Interviewer: Which surface does this helical minibinder cover on its target, a GAF and ANTAR domain-containing protein from Micrococcales?

The target sequence is: MVDDSTPGPTDFGAELCAAFQQNLPITGVAVSAFPGMVPETPICASDAISARIDEMQFELGEGPRWTAMRTRRPVALPNVKSDGHPQWPVFAKALLTLDVSALFEFPLVLGSMDIGVVELYSTASGPLSPADHAKALQLADAAAWKLLRHLLTAAPLDATAPYRDDGPRLSRREIHQATGMVLAQAGVSATDALLLLRAHAFAQGRPVHEVARDVVGRILDFTPTGGGGGDGSVQ

The starting binder is: SDSDDDIYEIMKKRIKRLIEQVKEALKENKIEEAIKLLLKVLFLMNYFIGYDDDNKELIEEVRELVEIILDIIDN

Modelled complex:
Amino acid sequence: MVDDSTPGPTDFGAELCAAFQQNLPITGVAVSAFPGMVPETPICASDAISARIDEMQFELGEGPRWTAMRTRRPVALPNVKSDGHPQWPVFAKALLTLDVSALFEFPLVLGSMDIGVVELYSTASGPLSPADHAKALQLADAAAWKLLRHLLTAAPLDATAPYRDDGPRLSRREIHQATGMVLAQAGVSATDALLLLRAHAFAQGRPVHEVARDVVGRILDFTPTGGGGGDGSVQ
Amino acid sequence: SDSDDDIYEIMKKRIKRLIEQVKEALKENKIEEAIKLLLKVLFLMNYFIGYDDDNKELIEEVRELVEIILDIIDN
Repeated sequence: MVDDSTPGPTDFGAELCAAFQQNLPITGVAVSAFPGMVPETPICASDAISARIDEMQFELGEGPRWTAMRTRRPVALPNVKSDGHPQWPVFAKALLTLDVSALFEFPLVLGSMDIGVVELYSTASGPLSPADHAKALQLADAAAWKLLRHLLTAAPLDATAPYRDDGPRLSRREIHQATGMVLAQAGVSATDALLLLRAHAFAQGRPVHEVARDVVGRILDFTPTGGGGGDGSVQ
Repeated sequence: SDSDDDIYEIMKKRIKRLIEQVKEALKENKIEEAIKLLLKVLFLMNYFIGYDDDNKELIEEVRELVEIILDIIDN
């Protein structure tokens, strides 16, 4: 039996992204699950640029996706190359190296639940028309329901984007594993565990995926020393 | 040499507490709260699921809650 016919990690992700591409005048799309409830997990990316936009904001902890998630409102960058974005100095600079003229972030929200984010980019400048903006909101609402159902029924989502570069996907998997270990070690939420990883990475001037690798490899441990006065391994 | 097992048992207790919170939220018809808690349970279980008998019962309990919530969502 040959299982190489298992294309990209999930058909669900590809179909989810396709719904946006088929119904909106955009060049590419990426969808990610919201880290507050589960570790941030890329679900799909329609091309390498979409995947890169997602990856940069994840790695930096900076960018319009985070603003959209925090405010629960769409964020539009309709003129990426001509407008300044001082609120995201590193992301905005990196974004200029990509063939992106407009970027639109739509939070995936159901009532009080934050489910994830949809990121749409275009090589053409300008805002979405009011009709396309309304359609994007409707598609985002439908995607939020589909994603919630998927999260409740599927194995851990560790990126099933059509983009096949194992580097970003492998790094995200290690970060998910490290997040689980840190929350067990420190007794904190998944969000706080990821914050600890990012804080440690920032303090050491290292990429977060390398810190995650150290946690998974048991080189780095976040277990509180004050709470564990007696190490039970001493015989 | 039980100190590593103590951390494991502390996390299992935390997961069990979250499961009880899911049940309480469902009893109070707080469906969104139940869903948020269950997603957190599912995440934590993905990194601590083992093959011992205690985990099998926990897994079954969580699967039942997922089915209940899916039924609510689908209706």

Designer: A largely hydrophobic one, including the target's helical W145, L148, L151 and L152, its loop residues V38, P39 and M113, and a helical stretch around H176 and A184. The binder's second helix makes most of the contact. All structures here, and all verdicts on whether binding grows, weakens or holds, are computed rather than measured.

Interviewer: The first candidate is K40Y, in helix 2, where lysine only grazes the target's M37. What happens?

Designer: It is predicted to boost binding and becomes the best design so far. Tyrosine rests against the target's M37 and V38, and its ring probably covers this nonpolar loop better than a flexible, charged lysine.

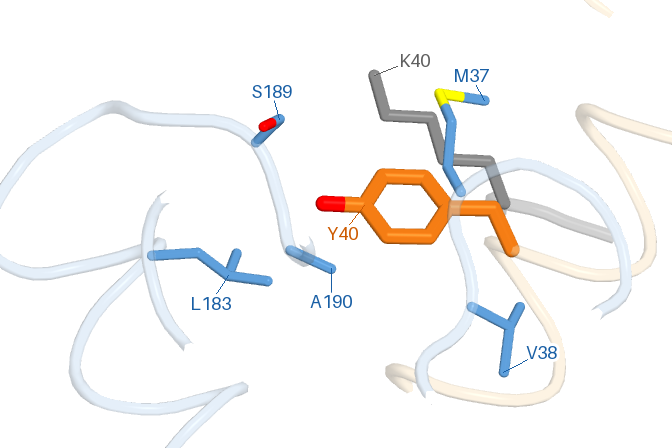
K40Y, with the old side chain gray, the new one orange, and target residues including M37, V38 and A190 blue. Throughout, dashed lines are the polar contacts of just the one model drawn; the text goes by what most predictions agree on, which may be fewer bonds.

Interviewer: What about adding K36M, F43W and Y47N in helix 2? On the target, the lysine touches M113, the phenylalanine meets V38, P39 and H176, and the tyrosine lies against R173 and H176, hydrogen bonding to the latter.

Designer: Together they are predicted to boost binding, so they join K40Y in the best design so far. Methionine adds the target's P35, while tryptophan adds its A190 and a hydrogen bond to its H176. Asparagine hardly reaches that histidine, and binder M11 leaves target A184. Broader nonpolar coverage may outweigh these losses, but no single mutation can take the credit.

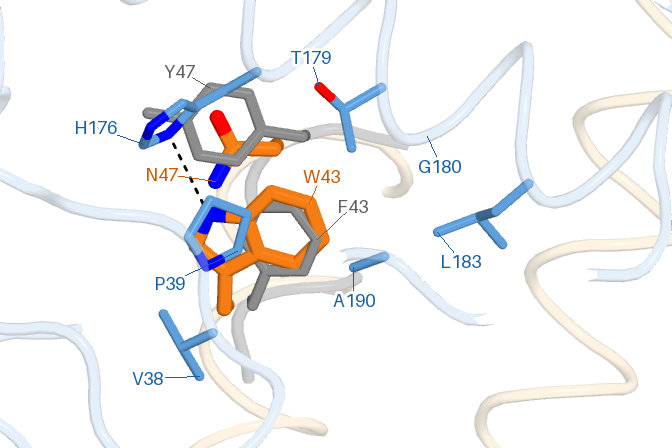
F43W and Y47N with target residues including V38, P39, H176 and A190.

Interviewer: How does D2N fare on that design? This helix 1 aspartate has no lasting target contact.

Designer: Predicted binding is about the same, and the mutation is not kept. Despite some shifts elsewhere, asparagine also finds no partner, which may be why.

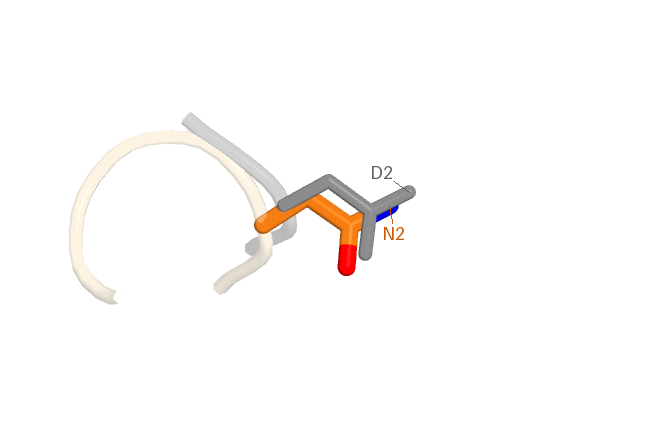
D2N, with no target residue near enough to show.

Interviewer: Take D4T and D5E in helix 1, with E57D in helix 3. Only the binder's D4 engages the target, through a salt bridge to R218.

Designer: They are expected to preserve binding and are not adopted. Threonine hydrogen bonds to the same arginine, perhaps compensating for the charge pair. The other two still have no steady partner.

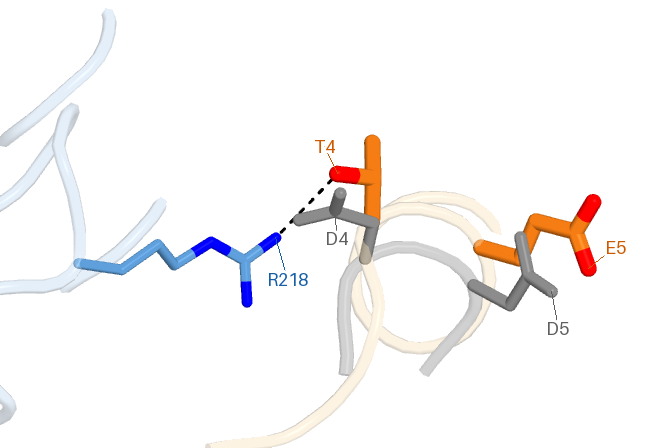
D4T and D5E with the target's R218.

Interviewer: And I10L and R14M in helix 1, with L39S in helix 2? On the target, the isoleucine meets A184, the arginine touches L183 and hydrogen bonds to the V188 backbone, and the leucine sits among P35, L151 and L152.

Designer: This candidate is predicted to diminish binding sharply and is dropped. Serine loses both target leucines, methionine loses the backbone bond, and the new leucine only brushes target A184. The binder's W43 also loses target A190 and its bond to target H176. A small polar residue probably leaves the hydrophobic patch underfilled, though any of the three mutations could contribute.

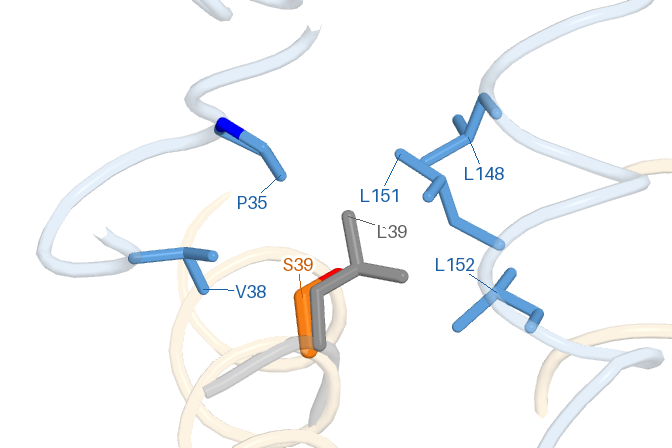
L39S with target residues including P35, L151 and L152.

Interviewer: What does I7E do? This helix 1 isoleucine skims the target's M181, A184, Q185 and R218.

Designer: Modelled binding hardly moves, so isoleucine stays. Glutamate contacts the target's A184, hydrogen bonds to its Q185 and forms a salt bridge with its R218. The cost of stripping water from a charge may cancel those gains.

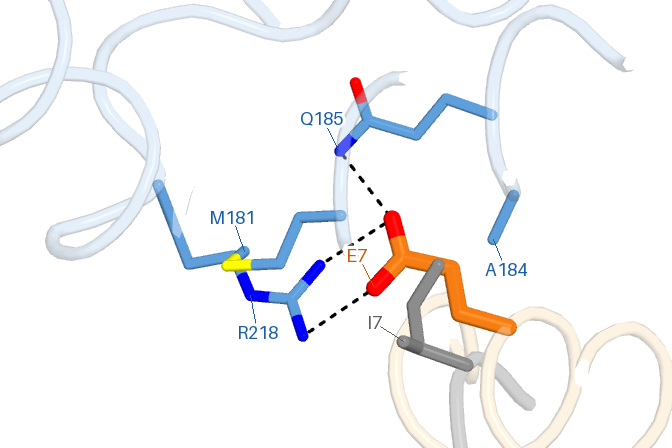
I7E with the target's M181, A184, Q185 and R218.

Interviewer: E32D shortens a helix 2 glutamate that touches the target's S112 and M113, hydrogen bonding to the serine's backbone and side chain. Does length matter?

Designer: The prediction is for little change in binding, and glutamate remains. Aspartate keeps those bonds and the methionine contact, so either acid seems able to reach this loop.

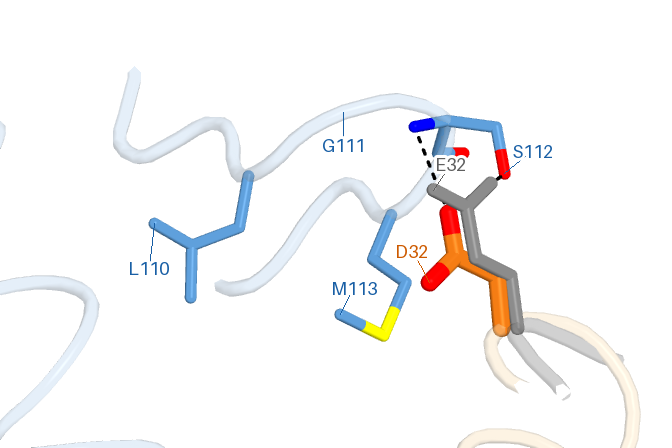
E32D beside the target's L110, G111, S112 and M113.

Interviewer: What about S3F, early in helix 1, where serine just reaches the target's R218?

Designer: Binding is predicted to hold level, and the mutation is set aside. Phenylalanine leans on target M181, while binder R14 loses its backbone bond to target V188, possibly an even trade.

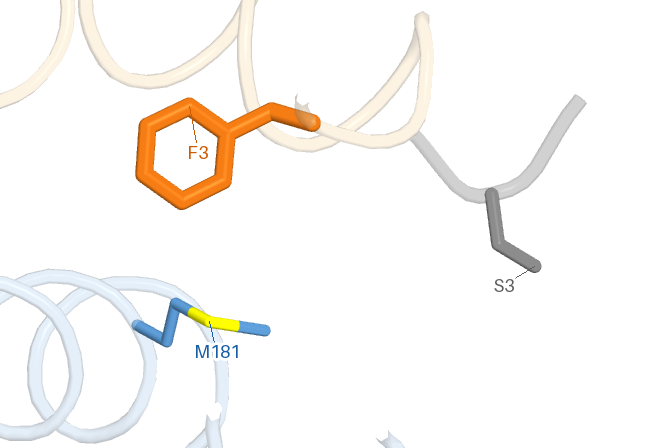
S3F near the target's M181, with the old binder laid onto the new pose.

Interviewer: And E24Q, at a helix 1 position with no stable target contact?

Designer: It leaves computed binding much as it was and is not retained. Glutamine has no partner either, so this charge probably matters little to the interface.

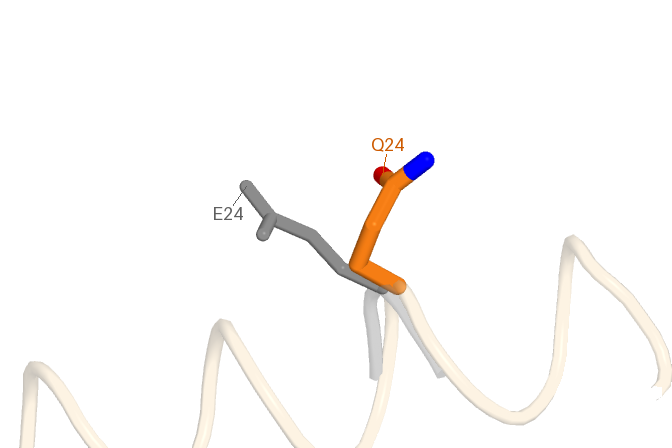
E24Q, with no target residue close enough to draw.

Interviewer: Consider M11L, N46Y and I59G, one in each helix. On the target, the methionine touches L183, the asparagine grazes A155, P156 and Y163, and the isoleucine meets L157.

Designer: The set is predicted to preserve binding and is not carried forward. Leucine meets target A184 instead, and tyrosine contacts target P156 while hydrogen bonding to target D158 and R173. However, binder positions 51, 59 and 63 all release target L157, so gains and losses may balance.

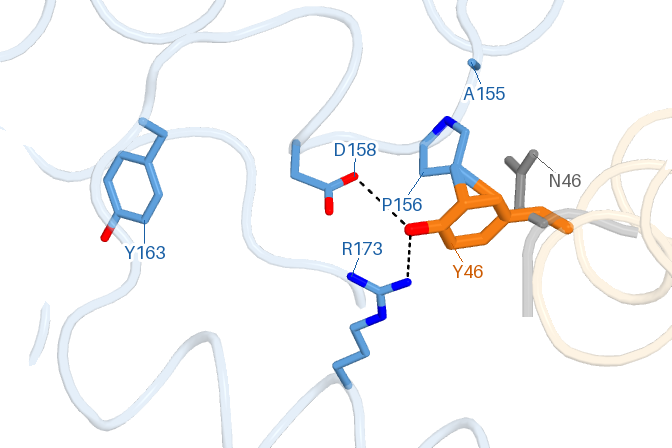
N46Y with target residues including P156, D158 and R173.

Interviewer: What if E32D comes with D4N and, in helix 2, L38V? On the target, the glutamate holds S112 and M113, the aspartate pairs with R218, and the leucine brushes L152.

Designer: Expected binding is similar, so the best design so far stands. Asparagine hydrogen bonds to that arginine, the new aspartate keeps the serine bonds, and valine remains marginal. Binder R14 loses its backbone bond, but the replacements seem to do roughly the old jobs.

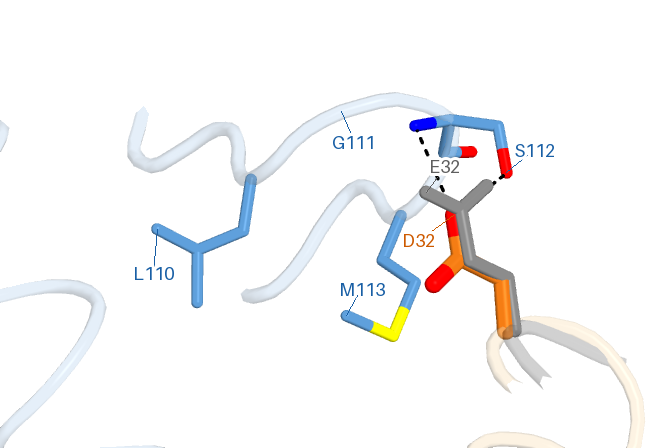
E32D with the target's L110 through M113.

Interviewer: How about L39F alone, replacing the helix 2 leucine against the target's P35, L151 and L152?

Designer: That mutation is predicted to diminish binding, so leucine stays. Phenylalanine keeps those partners and adds target L148, so the contacts alone don't explain it. The rigid ring may fit the space less comfortably.

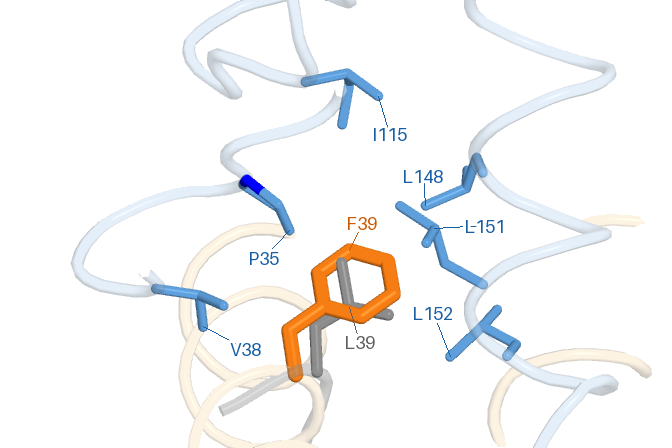
L39F among target residues including P35, L148, L151 and L152.

Interviewer: In helix 3, V66R replaces a valine resting on the target's L157. What follows?

Designer: No real change in binding is predicted, and valine is retained. Arginine keeps that contact and hydrogen bonds to the target's backbone at L152 and A155. Immobilizing a long side chain may cost what those bonds provide.

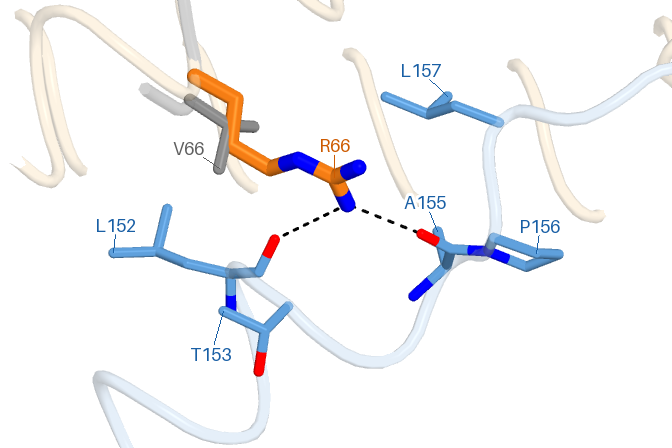
V66R with target residues including L152, A155 and L157.

Interviewer: Suppose L39M and L42F in helix 2 accompany Y51L in the following loop. On the target, the first leucine touches P35, L151 and L152, the second L152, and the tyrosine A155, P156, L157 and Y163.

Designer: The combination is predicted to diminish binding and is discarded. Methionine keeps the same partners, phenylalanine adds target A155 and P156, and the loop leucine trades tyrosine's contacts for target A159. Binder R14 also loses its backbone bond. A poorer fit around target L152 is plausible, but the effects cannot be separated.

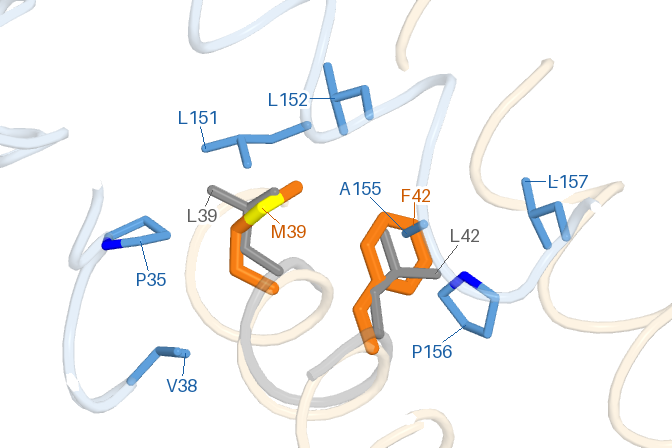
L39M and L42F with target residues including P35, L151, L152 and P156.

Interviewer: What does Y51I do alone, given that tyrosine's contacts with the target's A155, P156, L157 and Y163?

Designer: Predicted binding stays comparable, and the mutation is not taken up. Isoleucine settles against target L157, D158 and A159, which may substitute for the old contacts.

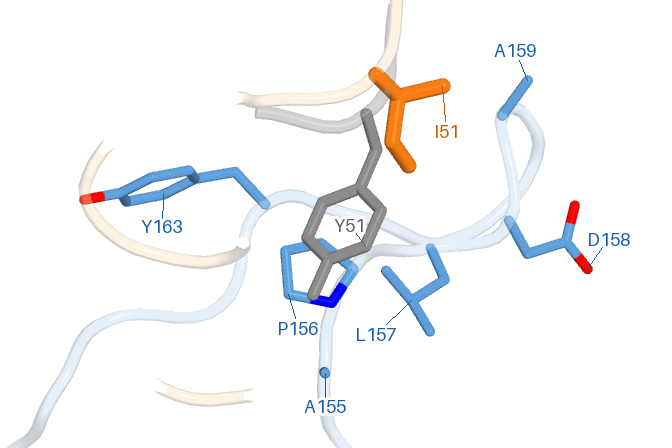
Y51I with the target's A155 through A159 and Y163.

Interviewer: And Y51P, replacing the same tyrosine against the same target loop?

Designer: It too is predicted to preserve binding, and tyrosine stays. Proline makes no steady target contact, suggesting that this position's contacts are dispensable, or are offset by gains such as binder W43 meeting target L183.

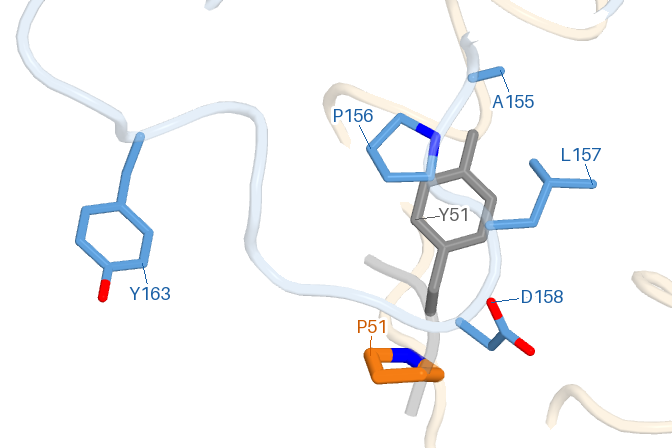
Y51P with target residues including P156, L157 and Y163.

Interviewer: What about R63N, where a helix 3 arginine lies against the target's L157?

Designer: Computed binding is essentially unchanged, so arginine remains. Asparagine scarcely reaches that leucine, which suggests the contact contributes little.

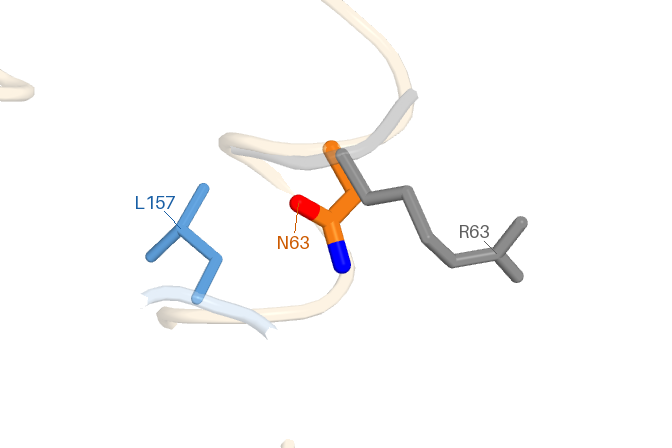
R63N beside the target's L157.

Interviewer: Which design is best overall?

Designer: The one carrying K36M, K40Y, F43W and Y47N. Together these are predicted to boost binding greatly over the start, and the interface is modelled with confidence.

Its sequence is: SDSDDDIYEIMKKRIKRLIEQVKEALKENKIEEAIMLLLYVLWLMNNFIGYDDDNKELIEEVRELVEIILDIIDN

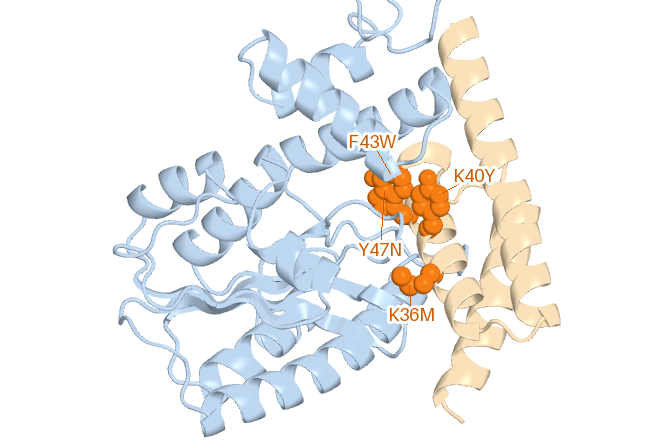
The whole final complex, with the target pale blue, the binder pale orange and side chains that differ from the start as orange spheres.

Interviewer: So what does this target want from a binder?

Designer: The predictions favor a well-fitted hydrophobic face on helix 2. That means tyrosine at binder position 40 against the target's M37 and V38, and leucine at 39 against its P35, L151 and L152. They also favor, as a group, methionine at 36 by the target's P35 and M113, tryptophan at 43 bonding to its H176, and asparagine at 47.

Around that core, either acid at binder position 32 serves the target's S112, and a neutral hydrogen bonding residue at 4 can stand in for the salt bridge to its R218. Binder positions 51 and 63 tolerate the replacements tried, while extra polar contacts from 7 or 66 bring no predicted gain. The main thing to avoid is disturbing the binder's L39: phenylalanine alone lowers predicted binding, as do the combinations containing serine or methionine there.